# Side-chain replacements in a nanobody designed against a DUF5666 domain

Target, a DUF5666 domain-containing protein from a marine sediment metagenome: MGAIRKSVTKSITAENVFTDLIQVDKGDTGSISVSGTFVATVTLQRRLDGANWRDIESYTAQTEKDFEVGEGSEIRLGVKTGDYTSGTVEARLGI

Starting nanobody (VHH): QVQLVESGGGLVQSGDSLRLSCTASGRTSSIFGIGWYRQAPGKRRELVADIIRSGSTEYADSVKGRFTISRDNTKDTVYLQMNSLKPEDTAVYYCNAAITGSLIDYWGKGTQVTVSS

Predicted complex (target, then binder):
């Protein structure tokens, strides 16, 4: 863990809403937090080419987990079009 | 660990077809998705096509309607059928495996596709 920490957060009450992207580098470790009272599918996305988001994993309930980064990329966490039903998702990515 | 081996690249003419294969071995049960990226000289690596465990697929706009990604679950093999090839498709094509619950990827060594006019 470096001396500088970064995080992005979003309170989500609609579909097609994501955190701001965060740049991650090989060797970084970080965390994902999905909390709040909601009915939604929350998806972690990554892009390796600066353009095309790729779904990595999805969560339908409150989730706290850590991850390791194997390659420099951009990531975001949010609710895709069609994946929101109700409530408020509190989404956070930190490294 | 996961290993990926690409095959099927080569030299073809504009308008031709090629089929690339990517065979995975090792801890293949951990794979969430397999995708094809390509990189032409002097350009950034770009996603071409992706297929995830559910069977859902995505394609770059530049290849939609011409390329088809598919999977043979019995062989841990993903195919990229490339039709109506253009000189602009010339690149090294890399297979990539994304691992469930992780931002750790595995890459093949790449296979050259060259499309002459």
């Amino acid at each position: 863990m470096g001396a500088i920490r970064k995080s992005v957060t979003k309170s989500i009450t609609a579909e097609n809403v994501f955190t701001d992207l965060i740049q991650v580098d090989k060797g970084d470790t970080g965390s994902i937090s999905v909390s709040g009272t909601f009915v939604a599918t929350v998806t972690l996305q990554r892009r390796l080419d600066g353009a095309n988001w790729r779904d990595i994993e999805s969560y339908t309930a409150q989730t706290e987990k850590d991850f390791e980064v194997g390659e420099g990329s951009e990531i975001r966490l949010g609710v895709k079009t069609g994946d929101y039903t109700s409530g408020t998702v509190e989404a956070r990515l930190g490294i | 660990q996961v290993q990926l081996v690409e095959s099927g690249g080569g030299l073809v003419q504009s308008g031709d077809s090629l089929r690339l294969s990517c065979t995975a071995s090792g801890r293949t049960s951990s794979i969430f998705g397999i995708g094809w990226y390509r990189q032409a000289p002097g350009k950034r690596r770009e996603l071409v096509a992706d297929i995830i465990r559910s069977g859902s697929t995505e394609y770059a706009d530049s290849v939609k309607g011409r390329f088809t990604i598919s999977r043979d679950n019995t062989k841990d093999t993903v195919y990229l059928q490339m039709n109506s090839l253009k000189p602009e498709d010339t690149a090294v094509y890399y297979c990539n495996a994304a691992i469930t619950g992780s931002l750790i990827d595995y890459w093949g060594k790449g296979t050259q596709v060259t499309v002459s006019s």

Residues are numbered sequentially along each chain, without an antibody numbering scheme. The target site combines strand residues, including the basic Arg46 and Arg54 and the hydrophobic Ile56, Phe67, Val69 and Ile75, with loops carrying Leu48, Asp49, Asn52, Gly70 and Glu71. The nanobody meets it with both CDR loops and framework.

Every structure and outcome here is computed, and none is measured in the laboratory. Each mutant is compared with the template, the best design up to that point, which changes only where stated.

## Asn96→Asp

Replacing Asn96 in CDR3 with Asp is predicted to be neutral. Its hydrogen bond to target Arg54 becomes a salt bridge. However, binder Arg45 loses its salt bridge with target Glu71, and the binder's Leu103 backbone loses its hydrogen bond to target Arg46, which may cancel the gain.

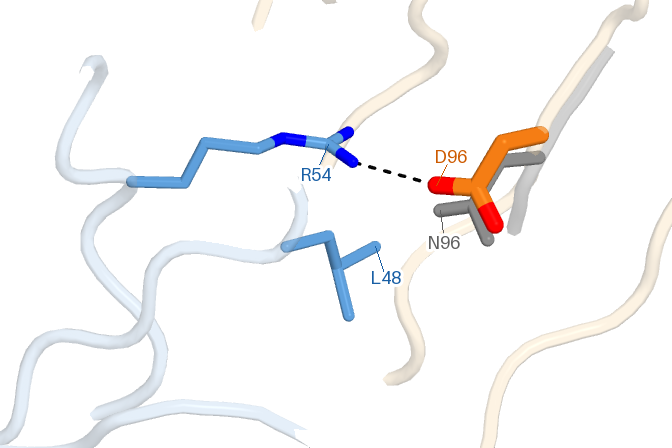
Asn96→Asp near Leu48 and Arg54, with the old side chain in gray, the new one in orange and target residues in blue. Here and below, any dashes link polar atoms that lie close in one sampled model; the text counts only contacts that most of the models share.

## Leu103→Val and Asp105→Tyr

With Leu103→Val and Asp105→Tyr in CDR3, predicted affinity decreases. In the template, Leu103 rests against target Ile56, Phe67, Val69 and Ile75, while Asp105 forms a salt bridge with target Arg46. Valine has less reach and tyrosine lacks the charge, but the mutant cannot be docked reliably, and neither replacement can be singled out.

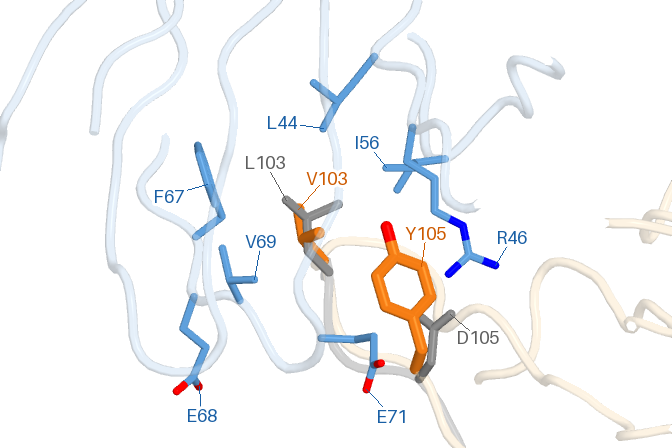
Leu103→Val and Asp105→Tyr with target Arg46, Ile56, Phe67, Val69 and Glu71.

## Ala98→Val and Ser102→Lys

The CDR3 pair Ala98→Val and Ser102→Lys leaves predicted affinity essentially unchanged. Val98 packs against target Ile56, which alanine only grazes. Lys102, like serine, stays at the fringe of target Ile56 and Glu68 and forms no salt bridge. The binder's Leu103 backbone loses its bond to target Arg46, possibly offsetting the added packing.

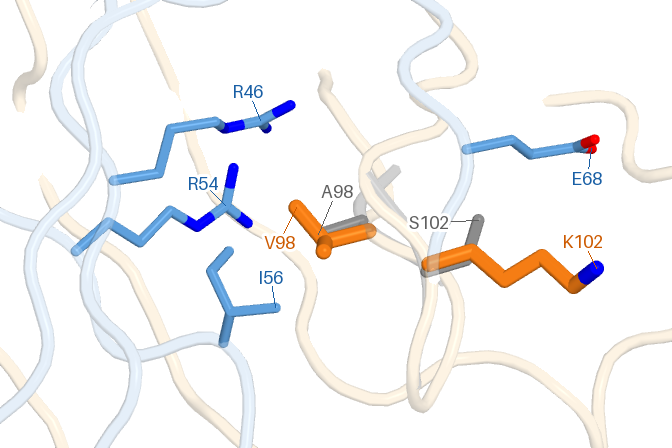
Ala98→Val and Ser102→Lys with target Arg46, Arg54, Ile56 and Glu68.

## Asn96→Gln and Leu103→Trp

The mutant carrying Asn96→Gln and Leu103→Trp in CDR3 comes out behind in the prediction. Glutamine lengthens the side chain that hydrogen-bonds to target Arg54, and tryptophan brings a bulky ring to leucine's hydrophobic patch. Either could disturb the fit, but the model finds no dependable binding mode to show how.

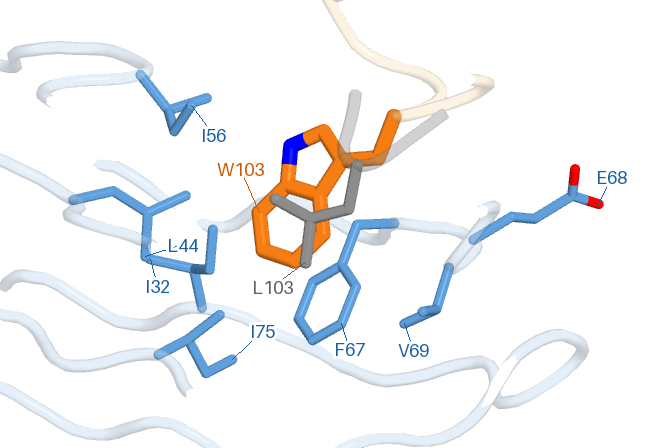
Leu103→Trp among target Leu44, Ile56, Phe67, Val69 and Ile75.

## Ala98→Gly and Leu103→Phe

Combining Ala98→Gly with Leu103→Phe in CDR3 is predicted to be deleterious. Ala98 only brushes target Arg46, Arg54 and Ile56, but glycine may loosen the loop. Phenylalanine keeps position 103 hydrophobic while changing its shape. The mutant's placement is uncertain, so both explanations remain open.

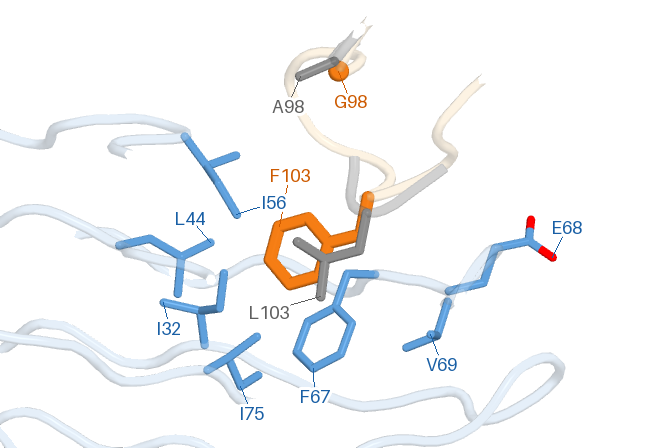
Leu103→Phe and Ala98→Gly with target Leu44, Ile56, Phe67, Val69 and Ile75.

## Gly33→Leu

Predicted affinity falls with Gly33→Leu in CDR1. The glycine lies just within reach of target Arg54, and the mutant has no reliable modelled position. Leucine may crowd the arginine or distort a backbone that needs glycine.

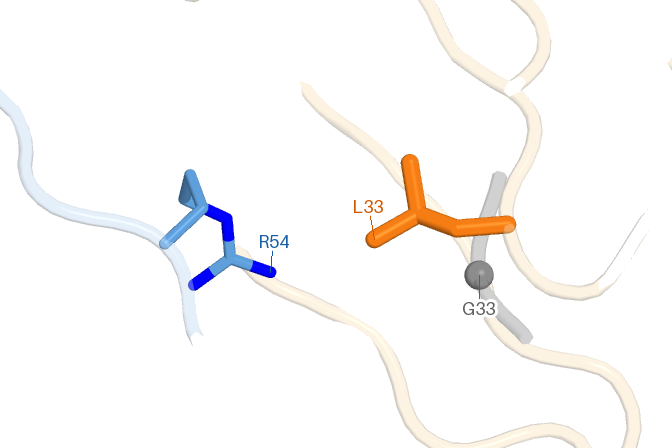
Gly33→Leu beside target Arg54.

## Ser102→Phe and Leu103→Ile

With the adjacent CDR3 replacements Ser102→Phe and Leu103→Ile, the mutant scores below the template. Serine makes little contact with the target, whereas leucine packs on it and pairs its backbone with target Glu68 and Gly70. Isoleucine's branch near the backbone, or the new ring next door, could upset this arrangement, but the model is too uncertain to distinguish them.

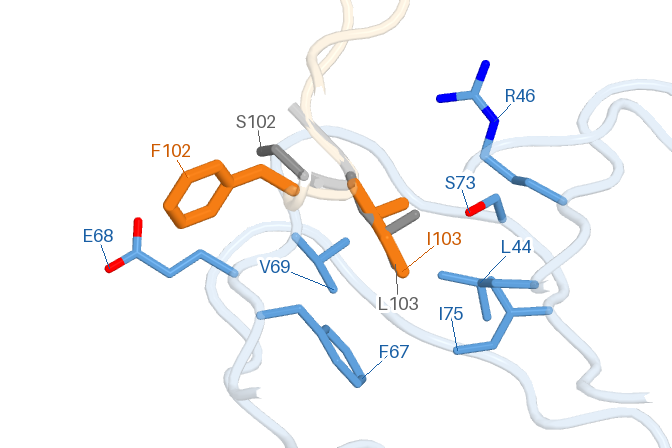
Leu103→Ile and Ser102→Phe with target Arg46, Phe67, Glu68, Val69 and Ile75.

## Asp50→Tyr and Glu58→Trp

When CDR2 receives Asp50→Tyr and Glu58→Trp, predicted affinity increases greatly. Tyr50 gives up aspartate's salt bridge with target Arg54 but still packs against that residue. It also reaches target Asp55, hydrogen-bonding to its side chain and backbone. Trp58 lies against target Asn52, where glutamate has no steady partner. Elsewhere, binder Leu47 gains packing on target Arg54, and binder Trp107 stops packing on target Glu71.

The rings probably help by covering more of the target, although their separate contributions are unknown. This mutant becomes the template.

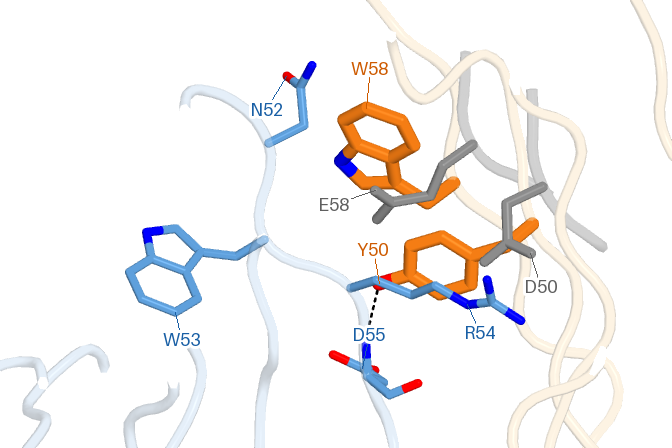
Asp50→Tyr and Glu58→Trp with target Asn52, Trp53, Arg54 and Asp55.

## Ile99→Thr and Leu103→Phe

Ile99→Thr together with Leu103→Phe, both in CDR3, is predicted to be deleterious. Position 99 goes from no steady contact to a glancing one with target Ile56. Phe103 keeps the hydrophobic patch and adds target Leu44, but loses leucine's contacts with target Arg46 and its backbone pairing with Glu68 and Gly70. The ring may push the loop out of position, though an effect of Thr99 is not excluded.

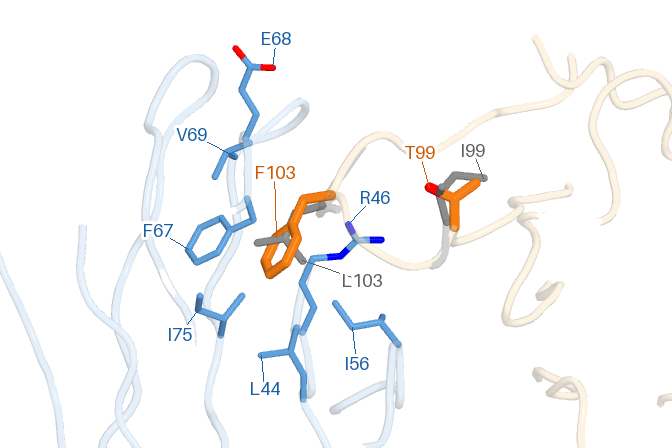
Leu103→Phe and Ile99→Thr with target Leu44, Arg46, Ile56, Phe67 and Glu68.

## Ser102→Tyr

Ser102→Tyr alone in CDR3 comes out behind in the prediction. Serine grazes target Ile56, Phe67 and Glu68, and tyrosine grazes only Ile56. The ring finds no surface to pack against, but such slight contacts do not explain the decrease.

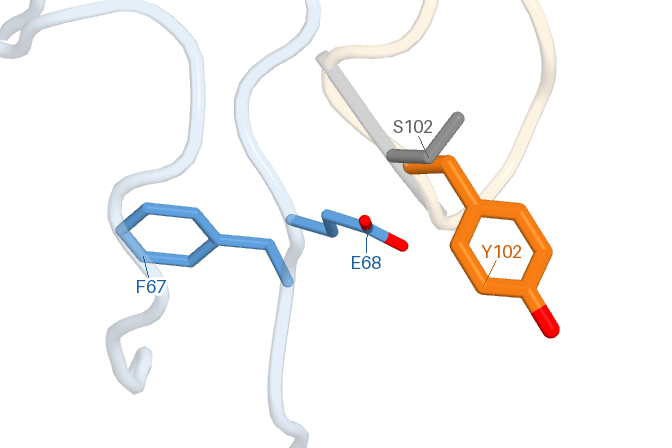
Ser102→Tyr near target Phe67 and Glu68.

## Asp105→Asn

With Asp105→Asn in CDR3, predicted affinity rises. Aspartate forms a salt bridge with target Arg46 but also sits close to the like-charged target Glu71. The neutral amide hydrogen-bonds to both and packs against Arg46. Binder Trp107 regains its packing on Glu71, while binder Arg44 loses a hydrogen bond to the target's Asp49 backbone.

Relieving the repulsion appears to be worth more than keeping the salt bridge. Asn105 joins the template.

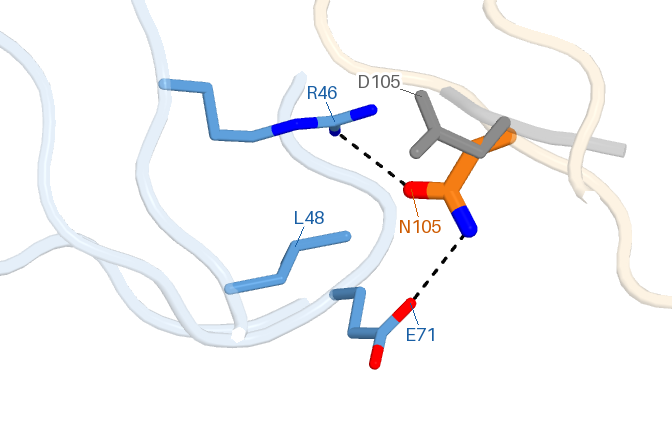
Asp105→Asn with target Arg46, Leu48 and Glu71.

## Leu103→Tyr

The single CDR3 replacement Leu103→Tyr makes predicted affinity fall sharply. Leucine's packing and backbone pairing give way to a complex that cannot be modelled with confidence. A long ring with a polar tip probably fits poorly among target Ile56, Phe67, Val69 and Ile75.

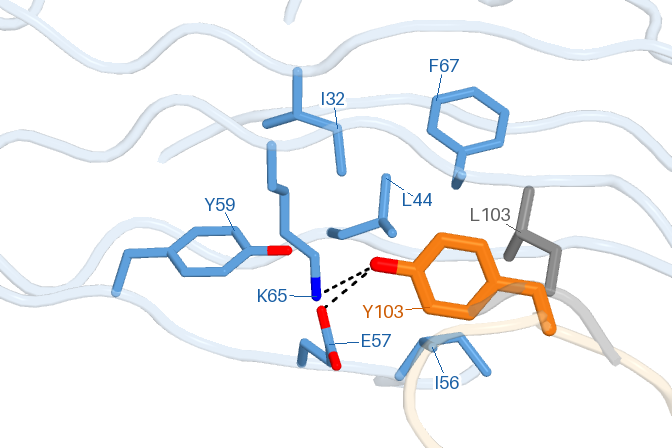
Leu103→Tyr with target Leu44, Ile56, Tyr59, Lys65 and Phe67.

## Ala98→Asp and Thr100→Ser

The CDR3 mutant with Ala98→Asp and Thr100→Ser scores above the template. Where alanine makes only marginal contact, Asp98 forms salt bridges with target Arg46 and Arg54. Ser100 gives up threonine's faint contact with target Glu57. Binder Leu103 gains packing on Arg46, while binder Phe32 leaves Glu57, and binder Gly33 and Tyr50 lose hydrogen bonds to target Arg54 and the Asp55 backbone, respectively.

An acid between the arginines is a plausible source of the gain, but it is not tested alone. Both replacements enter the template.

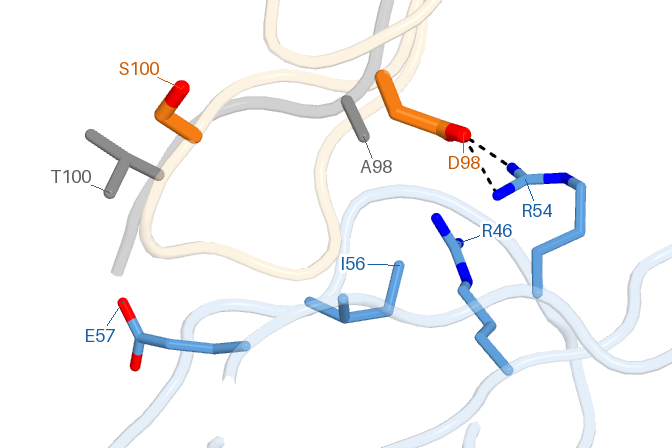
Ala98→Asp and Thr100→Ser with target Arg46, Arg54, Ile56 and Glu57.

## Leu103→Ser

Leu103→Ser in CDR3 is predicted to be strongly deleterious. Serine preserves the backbone pairing with target Glu68 and Gly70 and adds a hydrogen bond to the Gly70 backbone, but abandons Ile56, Phe67, Val69 and Ile75. Binder Asn105 and Trp107 also lose their hydrogen bonds to target Glu71. Backbone pairing apparently cannot make up for an unfilled hydrophobic patch.

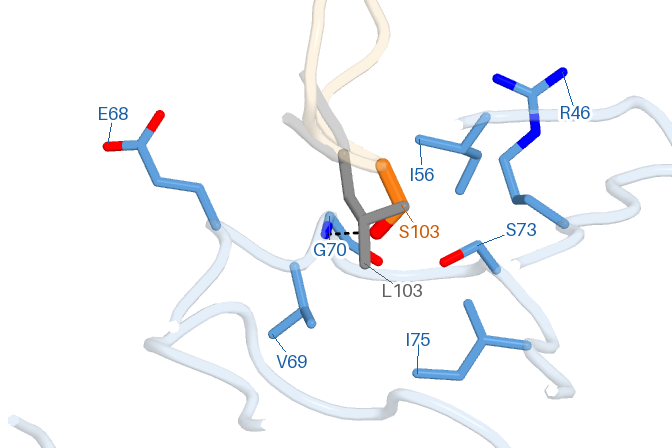
Leu103→Ser with target Arg46, Ile56, Glu68, Val69, Gly70 and Ile75.

## Leu103→Thr

With Leu103→Thr at the same CDR3 position, the mutant comes out far behind in the prediction. Threonine still touches target Arg46, Phe67 and Ile75, but misses Ile56 and Val69 and keeps only part of the backbone pairing. Binder Asn105 loses its hydrogen bonds to target Arg46 and Glu71. Despite small packing gains elsewhere, a short, polar side chain seems unable to anchor the loop.

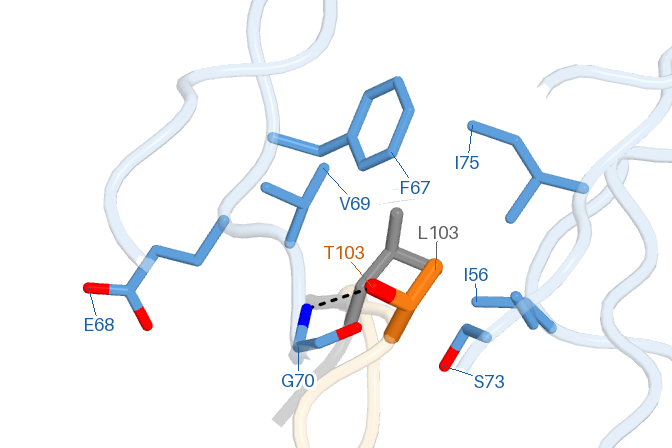
Leu103→Thr with target Ile56, Phe67, Glu68, Val69, Gly70 and Ile75.

## Tyr50→Glu

Predicted affinity decreases with Tyr50→Glu in CDR2. Like tyrosine, glutamate packs against target Arg54, and it adds a salt bridge, so the contacts alone do not explain the result. A ring may cover the arginine better, and a further acid may add little when binder Asp98 already pairs with it.

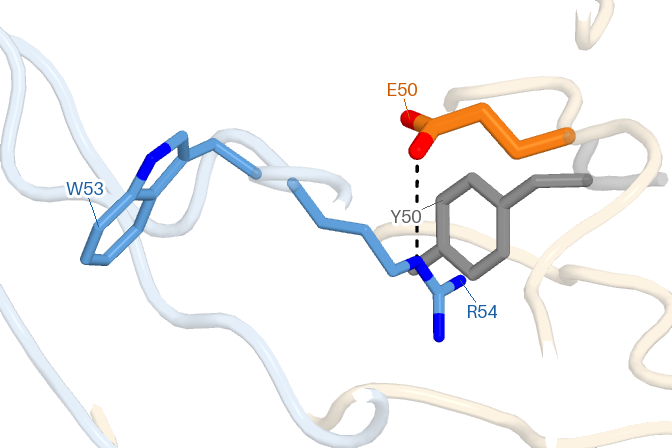
Tyr50→Glu beside target Trp53 and Arg54.

## Trp58→Thr and Leu103→Gln

Pairing Trp58→Thr in CDR2 with Leu103→Gln in CDR3 gives a mutant that scores far below the template. The first removes the ring that rests on target Asn52, and the second brings a polar amide to the hydrophobic patch. No trustworthy binding mode emerges, and the loss cannot be divided between them.

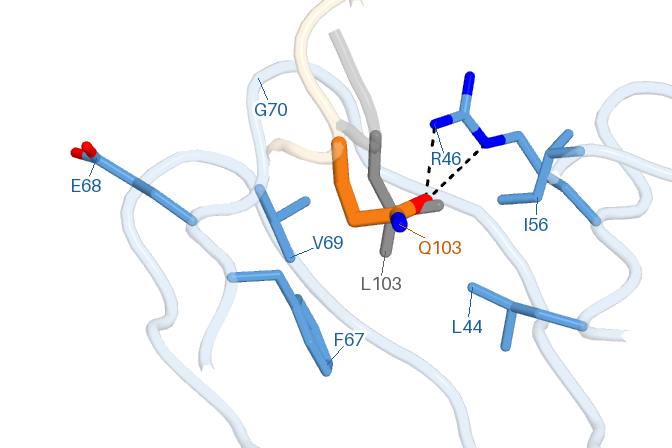
Leu103→Gln with target Leu44, Arg46, Ile56, Phe67 and Val69.

## Ser102→Gly and Asn105→Tyr

With Ser102→Gly and Asn105→Tyr in CDR3, predicted affinity falls steeply. Serine contributes little direct contact, whereas asparagine links target Arg46 and Glu71 through hydrogen bonds. Tyrosine may be too large for that role, and glycine may loosen the loop, but the mutant's uncertain placement leaves the cause unresolved.

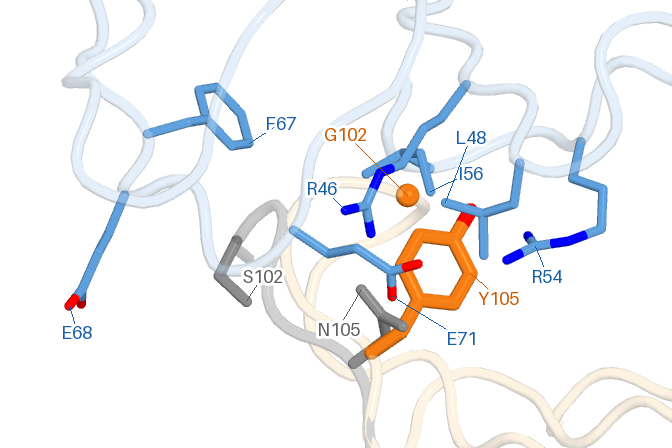
Asn105→Tyr and Ser102→Gly, laid onto the template's pose, with target Arg46, Leu48, Glu68 and Glu71.

## Tyr50→Trp and Ser102→Tyr

Tyr50→Trp in CDR2 with Ser102→Tyr in CDR3 comes out behind in the prediction. Trp50 keeps the packing on target Arg54 and adds a hydrogen bond to the target's Asp55 backbone, although binder Leu47 loses contact with Arg54. Tyr102 only skims target Glu68. Because Ser102→Tyr is also predicted to be deleterious alone, tryptophan need not be the cause.

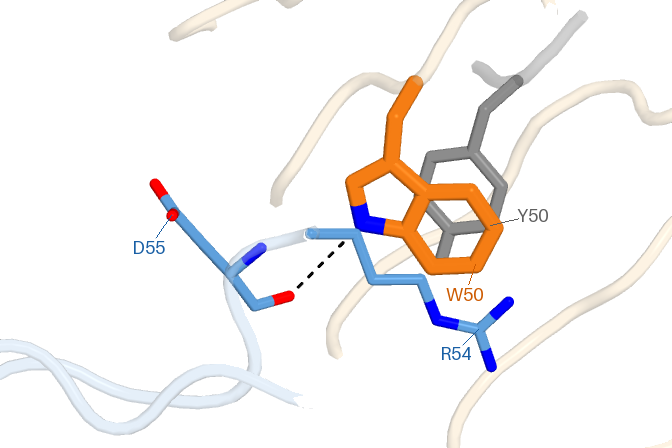
Tyr50→Trp with target Arg54 and Asp55.

## The final design and what the target favors

The best design carries Asp50→Tyr, Glu58→Trp, Ala98→Asp, Thr100→Ser and Asp105→Asn. Its predicted affinity is far above that of the starting nanobody, and its interface is modelled with confidence.

Final sequence: QVQLVESGGGLVQSGDSLRLSCTASGRTSSIFGIGWYRQAPGKRRELVAYIIRSGSTWYADSVKGRFTISRDNTKDTVYLQMNSLKPEDTAVYYCNADISGSLINYWGKGTQVTVSS

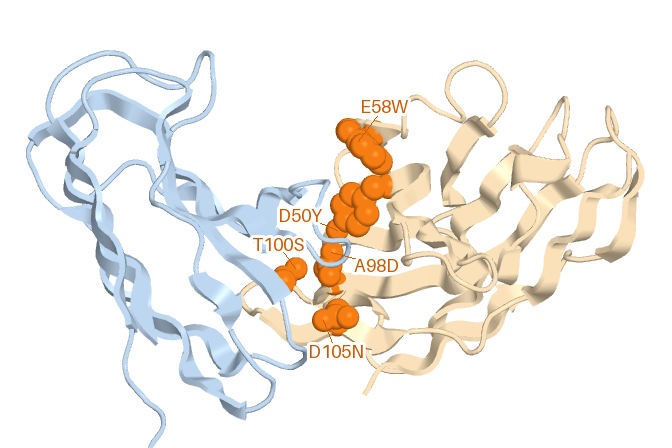
The whole final complex, with the target in pale blue, the binder in pale orange and side chains that differ from the start as orange spheres.

Above all, the predictions favor leucine at binder position 103, where it packs on target Ile56, Phe67, Val69 and Ile75 and pairs its backbone with Glu68 and Gly70. Every mutant that changes it comes out behind, although only serine, threonine and tyrosine are tested alone. Size and shape both appear to matter.

Around this anchor, the predictions favor an acid at binder position 98, between target Arg46 and Arg54, and a neutral amide at 105, where target Glu71 is close enough to repel an acid. In CDR2 they favor aromatic rings, with Tyr50 on target Arg54 and Trp58 on target Asn52. The evidence for Asp98 and Trp58 comes only from paired replacements. Binder framework residues Tyr37, Arg45, Leu47 and Trp107 complete the interface along target Leu48, Asp49, Asn52, Arg54 and Glu71.

In the binder, the predictions argue against leucine in place of Gly33, tyrosine at 102, short polar or bulky aromatic side chains at 103, and acids at 50 or 105, even though those acids form salt bridges.